Substitutions in a Designed Minibinder Against RuvA

The target is the Holliday junction branch migration complex subunit RuvA from Bdellovibrionota.

Target sequence: MIGYIQGTVLFSDGNEIIVGTNSGIGYQIFYKKVLVEGRIASLFVSHIIRENAQELYGFCSLREKKLFEMMLTVKGVGPKSAFVLISTLGVLQTIDSVNFENKKILSSVPGIGQKTSAQIILDLKDKINKIKMYSDARVVLDIDTTKETVYKGLEVDNLVEMIDTMDMSDSKIMNDTIMACKELGFKEDKIIPLAQKILESNNISKPEQLIHLVLKEI

Starting minibinder sequence: SQRLFARVTLYFLRFYLEADPGERAQYRRYVEKLLARFERLVAAGGDPLPVPPDVAARIIRLVRDVLQ

In silico complex, binder last:
Amino acid sequence: MIGYIQGTVLFSDGNEIIVGTNSGIGYQIFYKKVLVEGRIASLFVSHIIRENAQELYGFCSLREKKLFEMMLTVKGVGPKSAFVLISTLGVLQTIDSVNFENKKILSSVPGIGQKTSAQIILDLKDKINKIKMYSDARVVLDIDTTKETVYKGLEVDNLVEMIDTMDMSDSKIMNDTIMACKELGFKEDKIIPLAQKILESNNISKPEQLIHLVLKEI
Amino acid sequence: SQRLFARVTLYFLRFYLEADPGERAQYRRYVEKLLARFERLVAAGGDPLPVPPDVAARIIRLVRDVLQ
């Protein structure tokens, strides 16, 4: 059973990494951050063996790894759901959500429904604080923040396009602008004249362009 | 509507990603507020033109991953 891997980052894309060891073996590991390729990385890993799959899930601390493994003891929680939960909430918020029985936060995680959230709380309420016995010391990892920003920006752009394709209505440039700025606390009587002025003097083709300019001048 | 708040949340996440350090905290607060509204609309249901549940989940996960 593989619990820890150290080696050179050969590939990293924000979903998985490949770490090459001195033995000449490269390990594919699920990991949510983009690491600097060519640098040495050290990770705690959980080796999941199923009928049709072997997977490695990577963590920056022993506490994260142990929390992941504890999540797997809960009926309805698979490895991918547990990994997304910990990657999304982190260790501290996961522990707090169980201790305070916050089903809403747990069920906000993709792949975790209301029933599974309740099961997590029920099964782990008496165990969850034992995770604190494991070290939360983070192993040193070189995060490529520039590539992180690019990849996250591309995913945002893809999701916007998917939503726009679903919406068959005409341009929502003014409507989206008014509603976004109002939700943020600005008054409509300040928003509309400014937005109209910007539209008259600029070639705006997308709502986010108008929103950005309004927010800069308001 | 779910689609409106999905779009606007994503617009502000893009602003956050591109923001200078001095602006980042304010855009973070905007994104958090917009996400909370989107989550409430998804949980409430009843929207005649909703965001598909898998797309909604992807949006929520992406926002939380970025703000982490």
């Amino acid at each position: 059973m593989i619990g820890y891997i150290q080696g050179t980052v050969l590939f990293s894309d924000g979903n998985e990494i490949i770490v090459g060891t001195n033995s000449g073996i490269g390990y594919q590991i699920f990991y949510k951050k983009v690491l600097v390729e060519g640098r040495i990385a050290s990770l705690f890993v959980s080796h999941i063996i199923r009928e049709n799959a072997q997977e490695l899930y990577g963590f920056c601390s022993l506490r994260e790894k142990k929390l992941f493994e504890m999540m797997l003891t809960v009926k309805g929680v698979g490895p991918k759901s547990a990994f997304v939960l910990i990657s999304t909430l982190g260790v501290l918020q996961t522990i707090d959500s169980v201790n305070f029985e916050n089903k809403k936060i747990l069920s906000s995680v993709p792949g975790i429904g209301q029933k599974t959230s309740a099961q997590i709380i029920l099964d782990l309420k008496d165990k969850i604080n034992k995770i604190k016995m494991y070290s939360d010391a983070r192993v040193v990892l070189d995060i490529d923040t520039t590539k992180e920003t690019v990849y996250k920006g591309l995913e945002v752009d893809n999701l916007v396009e998917m939503i726009d394709t679903m919406d068959m209505s005409d341009s929502k440039i003014m409507n989206d602008t008014i509603m976004a700025c109002k939700e943020l606390g600005f008054k409509e009587d300040k928003i509309i004249p400014l937005a109209q002025k910007i539209l008259e003097s600029n070639n705006i083709s997308k709502p986010e362009q108008l929103i950005h300019l309004v927010l800069k001048e308001i | 509507s779910q689609r409106l708040f999905a779009r606007v949340t994503l617009y502000f996440l893009r602003f956050y990603l591109e923001a200078d350090p001095g602006e980042r905290a304010q855009y973070r607060r905007y994104v958090e507020k917009l996400l909370a509204r989107f989550e409430r609309l998804v949980a409430a249901g009843g929207d005649p033109l909703p965001v598909p549940p898998d797309v909604a989940a992807r949006i929520i996960r992406l926002v939380r991953d970025v703000l982490q």

Every structure and every effect on binding described here is a plausible guess from a structure prediction model, and none of it has been measured.

The starting design is the first incumbent, and the variant tested against it carries the substitution Leu62 to Arg, in the binder's third helix. A greasy side chain gives way to a long, positively charged one. How does the complex respond?

Result. Leu62 to Arg is predicted to destabilize the complex, and the starting design remains the incumbent. The model settles on no trustworthy placement for the binder with either residue, so there are no reliable contacts to compare. The cause stays open.

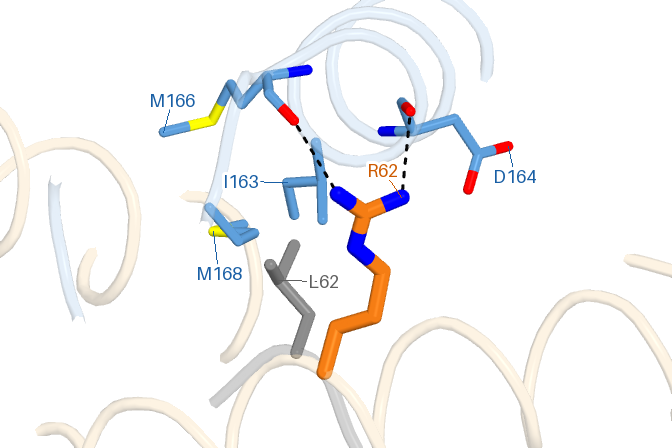
Close-up of Leu62 to Arg, old side chain gray, new one orange and the target's Ile163, Asp164, Met166 and Met168 blue, with the old binder laid onto the new pose. Only one of the repeated predictions is pictured each time, with dashes for its possible hydrogen bonds; the text counts only contacts that most of the models share.

The next variant returns to the starting design and makes the substitution Leu17 to Phe in the first helix. Both residues are hydrophobic, but Phe is bulkier and aromatic. Does the larger side chain help?

Result. It does not: the substitution is predicted to destabilize the complex, and the starting design stays in place. Once more the binder's position on the target is uncertain before and after, so the contacts cannot say why.

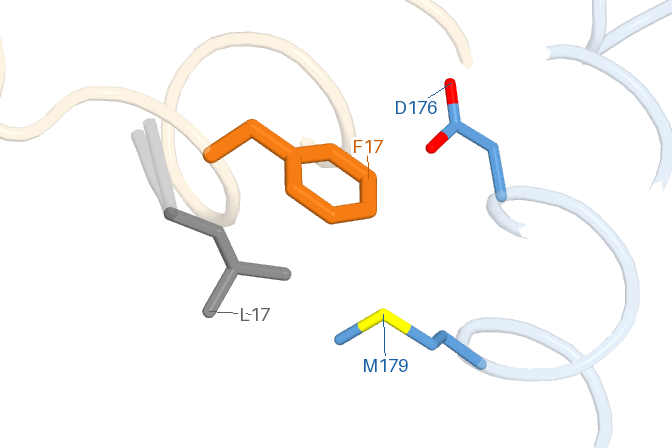
Close-up of Leu17 to Phe, with the target's Asp176 and Met179 drawn and the old binder laid onto the new pose.

Now the same kind of exchange is made in the second helix, Leu34 to Phe, again on the starting design. Does an aromatic ring serve better than a branched aliphatic chain here?

Result. Leu34 to Phe is predicted to stabilize the complex, and it is carried forward in the new incumbent. The binder now has a placement the model trusts, in which Phe34 lies against the target's Ala180, Glu183 and Leu184. A likely reason is that the larger aromatic surface suits the nonpolar side chains of Ala180 and Leu184.

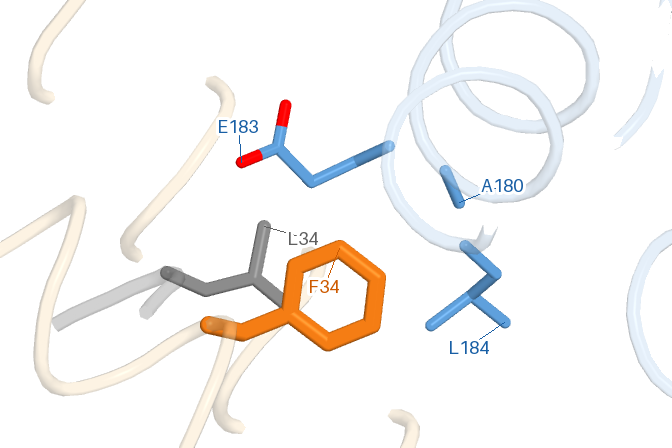
Close-up of Leu34 to Phe, with the target's Ala180, Glu183 and Leu184 drawn.

With Phe34 in place, Leu17 to Phe is tried again. Does the first helix accept the bigger ring in this new setting?

Result. The substitution is predicted to destabilize the complex strongly, so the incumbent keeps Leu17. In the incumbent, Leu17 touches the target's Thr149 and Lys152; with Phe17 the model loses its firm placement of the binder. Perhaps the added bulk is poorly accommodated in this particular design.

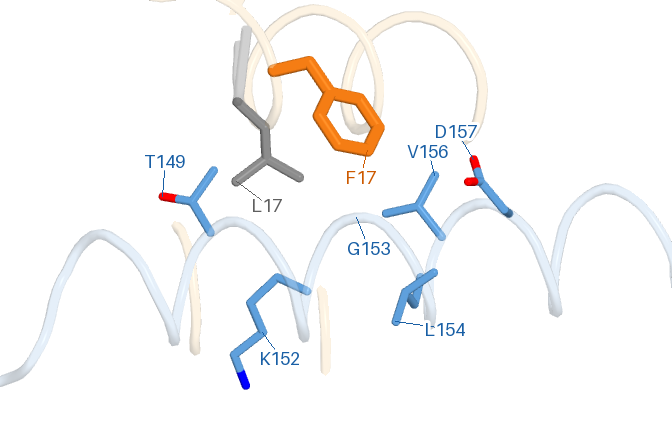
Close-up of Leu17 to Phe, with the target's Thr149, Lys152, Gly153, Leu154, Val156 and Asp157 drawn and the variant laid onto the earlier design's pose.

Near the end of the third helix, the substitution Val66 to Thr replaces a methyl group with a hydroxyl while hardly altering the size. Is that exchange felt?

Result. The variant is predicted to be about as stable as the incumbent, which therefore stands with Val66. Either residue contacts the target's Lys152. Elsewhere, the binder's Arg58 gains a salt bridge with the target's Glu155, while Val55 loses its contact with Met162. The similar size of Val and Thr may explain the small effect.

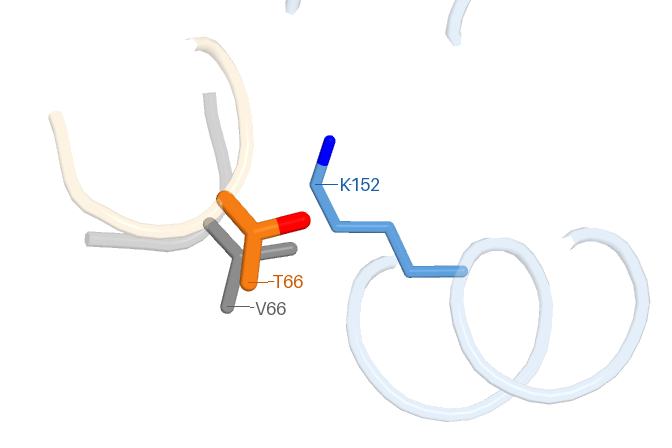
Close-up of Val66 to Thr, with the target's Lys152 drawn.

Also in the third helix, Arg58 to Trp trades a flexible positive charge for a large aromatic ring system. Which does the target prefer?

Result. Neither, by this prediction: stability is essentially unchanged, and Arg58 is retained. Arg58 rests against the target's Leu159. Trp58 reaches more of the surface, touching Glu155, Leu159 and Met162 and forming a hydrogen bond to Glu155, but Val55 loses its contact with Met162. The extra contacts bring no predicted gain, and the contact list alone does not show why.

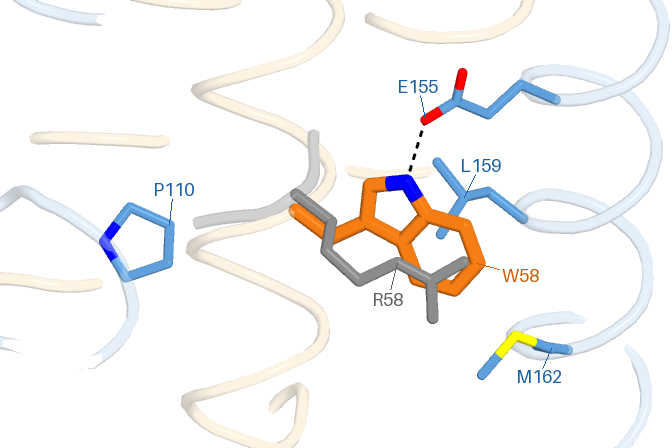
Close-up of Arg58 to Trp, with the target's Pro110, Glu155, Leu159 and Met162 drawn.

In the first helix, Arg7 to Gln keeps a long polar side chain but removes its positive charge. How much does the charge matter?

Result. A great deal, it seems: the variant is predicted to destabilize the complex strongly, and Arg7 stays. In the incumbent, Arg7 forms salt bridges with the target's Asp167 and Asp176 and also touches Ile163 and Lys172. With Gln7 no dependable placement remains. The probable reason is that neutral Gln cannot form salt bridges with these acidic residues.

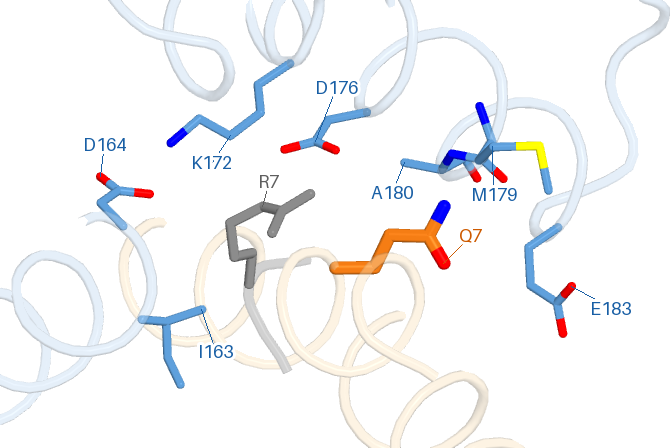
Close-up of Arg7 to Gln, with the target's Ile163, Asp164, Lys172, Asp176, Met179, Ala180 and Glu183 drawn and the variant laid onto the earlier design's pose.

The second helix is revisited with Phe34 to Tyr, which keeps the aromatic ring and adds a single hydroxyl. Is the ring alone enough?

Result. No. The substitution is predicted to destabilize the complex strongly, and Phe34 is kept. Phe34 contacts the target's Ala180, Glu183 and Leu184, whereas Tyr34 leaves the model without a placement it trusts. The polar hydroxyl is probably unwelcome beside this largely nonpolar patch.

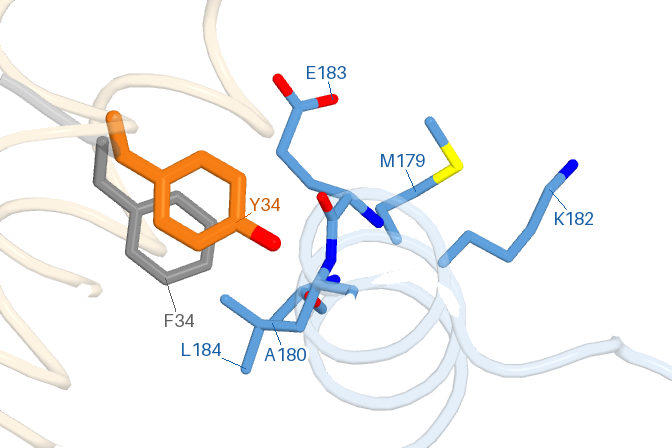
Close-up of Phe34 to Tyr, with the target's Met179, Ala180, Lys182, Glu183 and Leu184 drawn and the variant laid onto the earlier design's pose.

Val55 to Met, in the third helix, lengthens a hydrophobic side chain. Does greater reach bring a benefit?

Result. The predicted stability hardly moves, and the incumbent keeps Val55. Val55 touches the target's Met162; Met55 touches Met162 and Met166. In the same model, Arg58 gives up its contact with Leu159. One contact gained against one lost may be why the longer side chain brings no advantage.

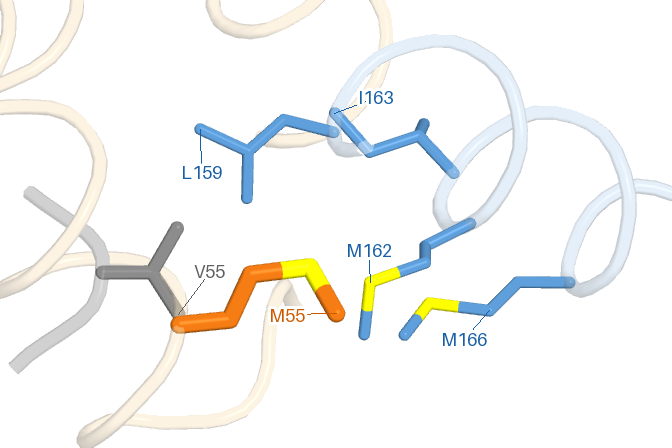
Close-up of Val55 to Met, with the target's Leu159, Met162, Ile163 and Met166 drawn.

Phe5 to His, in the first helix, swaps a nonpolar ring for a smaller, polar one. Is the original ring essential?

Result. Apparently not, since the complex is predicted to be about equally stable; Phe5 nevertheless remains in the incumbent. Phe5 lies against the target's Glu183, while His5 meets Met179 instead. The binder's Arg3 and Val8 also gain contacts, with Ile163 and Met179 respectively. These new contacts may make up for the loss of the larger ring.

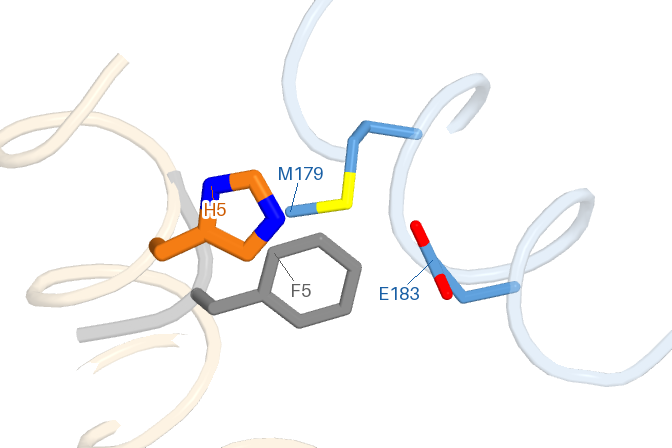
Close-up of Phe5 to His, with the target's Met179 and Glu183 drawn.

Further along the same helix, Phe15 to Gln removes an aromatic ring altogether and puts a polar amide in its place. What becomes of the interface?

Result. Phe15 to Gln is predicted to stabilize the complex, and the new incumbent carries Gln15 together with Phe34. Phe15 touches the target's Glu208, Ile211 and His212, while Gln15 touches only His212. Around it, Leu4 gains Pro207, and Phe5 gains Met179 and Ala180; Arg7 loses its salt bridge with Asp176 and its contact with Lys172, and Val8 loses Ala180. A polar side chain may suit the neighborhood of Glu208 and His212 better, though the many shifts elsewhere leave that uncertain.

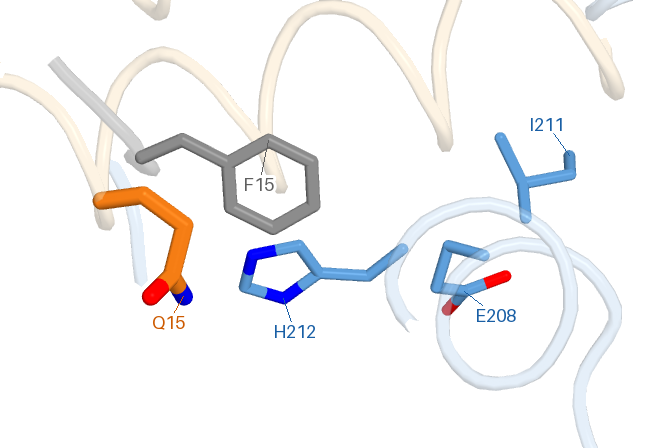
Close-up of Phe15 to Gln, with the target's Glu208, Ile211 and His212 drawn.

Phe12 to Lys, also in the first helix, exchanges a hydrophobic ring for a flexible charged chain. Can polar contacts stand in for nonpolar ones?

Result. They seem to, as predicted stability is nearly the same, and the incumbent retains Phe12. Phe12 contacts the target's Ile211, His212 and Leu215; Lys12 instead forms a hydrogen bond to His212. Gln15 gains a hydrogen bond to that same His212 while Tyr11 and Tyr27 lose theirs. Val55 also gains Met162, and Arg3 loses Met166. The new polar contacts plausibly offset the lost hydrophobic ones.

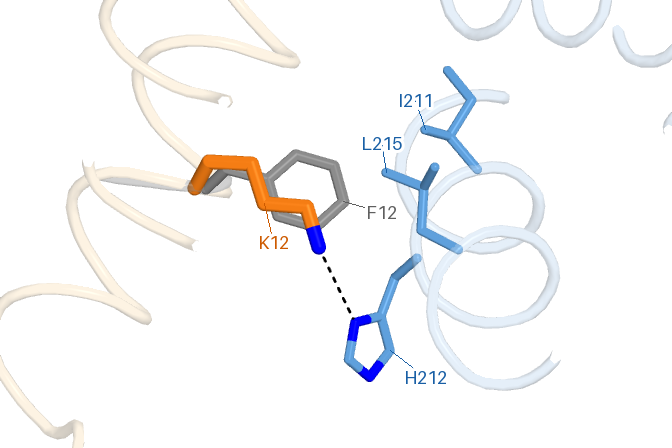
Close-up of Phe12 to Lys, with the target's Ile211, His212 and Leu215 drawn.

Position 66 in the third helix comes up again, this time with Val66 to Asp. A negative charge is introduced near the end of the helix. Is it an asset?

Result. Far from it: the variant is predicted to destabilize the complex strongly, and Val66 is retained. Val66 touches the target's Lys152, a positively charged residue that might have been expected to attract Asp. Instead, the confident placement disappears. Any attraction evidently does not make up for putting a charge here, perhaps because this spot favors an uncharged side chain.

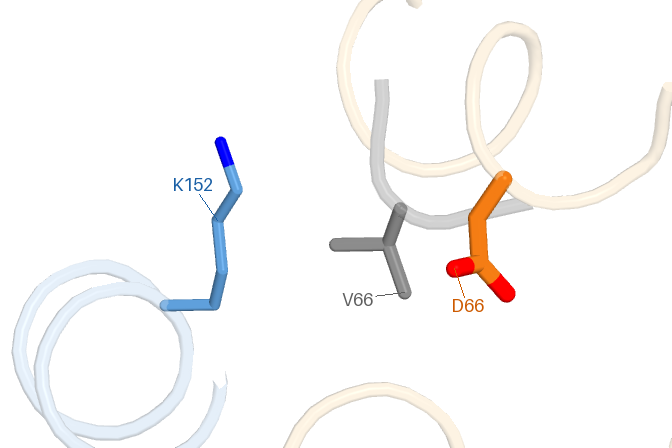
Close-up of Val66 to Asp, with the target's Lys152 drawn and the variant laid onto the earlier design's pose.

The same position is then trimmed with Val66 to Ala, leaving a small nonpolar side chain. Does giving up bulk cost anything?

Result. On the contrary, the substitution is predicted to stabilize the complex by a large margin. The incumbent now combines Phe34, Gln15 and Ala66. Ala66 still touches the target's Lys152. Nearby, Arg14 gains a side-chain hydrogen bond to the backbone of Gly153, Arg58 gains a salt bridge with Glu155, and Val55 gains Met162; Arg3 and Pro52 lose Met166, and Arg14 loses Val156. The smaller side chain may leave room for better contacts around it.

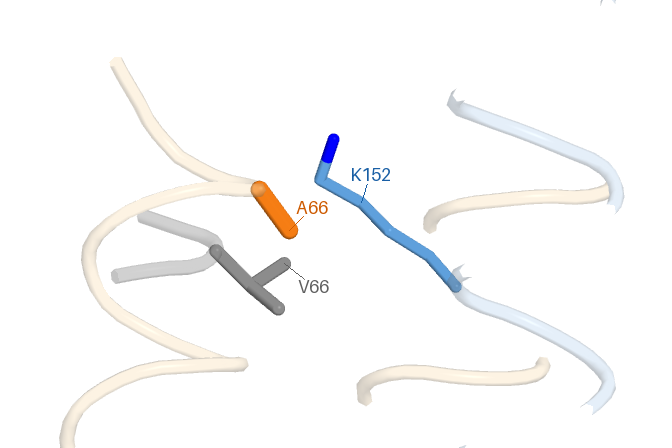
Close-up of Val66 to Ala, with the target's Lys152 drawn.

Leu17 to Phe is now made on this incumbent, where residues 15 and 66 differ from its previous setting. Is the ring received any differently?

Result. Here the substitution is predicted to make little difference to stability, and Leu17 is kept. Leu17 touches the target's Lys152, while Phe17 touches Thr149, Lys152 and Gly153. The added contacts yield no clear gain. The cost of the larger ring seems to depend on the rest of the binder, but no variant separates the influence of Gln15 from that of Ala66.

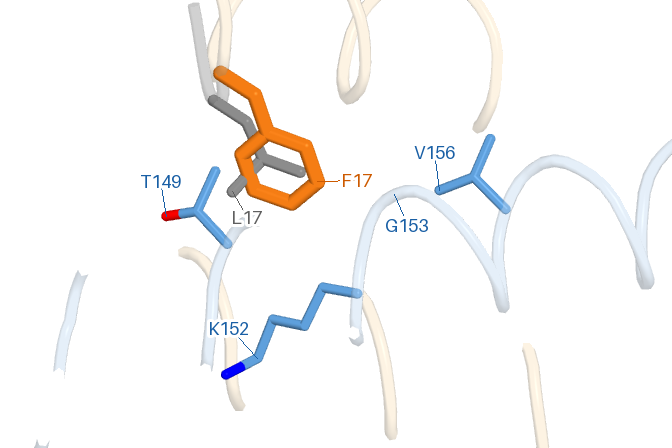
Close-up of Leu17 to Phe, with the target's Thr149, Lys152, Gly153 and Val156 drawn.

The overall best design is therefore the incumbent with Leu34 to Phe, Phe15 to Gln and Val66 to Ala, predicted to form a far more stable complex than the starting design: SQRLFARVTLYFLRQYLEADPGERAQYRRYVEKFLARFERLVAAGGDPLPVPPDVAARIIRLVRDALQ

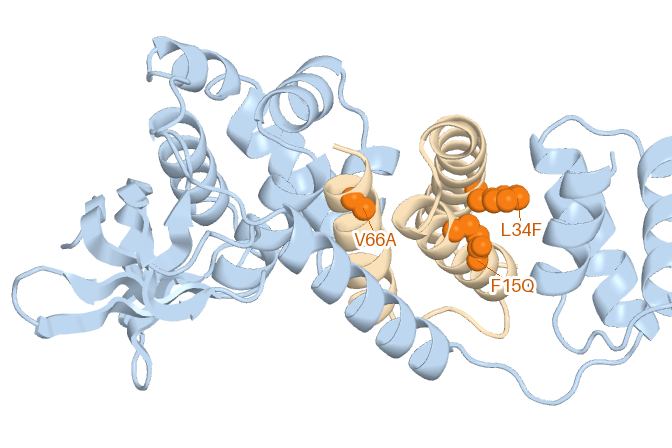
The whole final complex, target pale blue and binder pale orange, with the side chains that differ from the start shown as orange spheres.

What does this target want from a binder? The predictions favor a nonpolar aromatic residue at position 34, against the target's Ala180 and Leu184: Phe does better than Leu, and the hydroxyl of Tyr is best avoided. At position 66, beside Lys152, they favor a small, uncharged side chain. Ala is preferred, Val and Thr are nearly equivalent, and Asp is harmful. At position 15, near His212, polar Gln is favored over Phe.

Position 7 calls for a positive charge. In the final model Arg7 forms salt bridges with the target's Asp164 and Glu208, even with the like-charged Lys206 close by, and replacing Arg with Gln earlier in the series is strongly unfavorable. Arg14, Arg37, Arg40 and Arg58 also pair with acidic target residues, namely Asp157, Glu183 (for both Arg37 and Arg40) and Glu155. Of these only Arg58 is tested, and Trp replaces it without clear loss.

Leu10, Leu13 and Leu62 lie against a patch that includes the target's Val156, which suggests keeping them hydrophobic; Arg at position 62 is unfavorable in the starting design, though without contacts to explain it. Positions 5, 12 and 55 look tolerant of the single changes tried. Leu17 is the safer choice at its position, since Phe ranges from strongly unfavorable to neutral depending on the surrounding design. More contacts alone, as Trp58 and Phe17 show, do not guarantee a better predicted complex.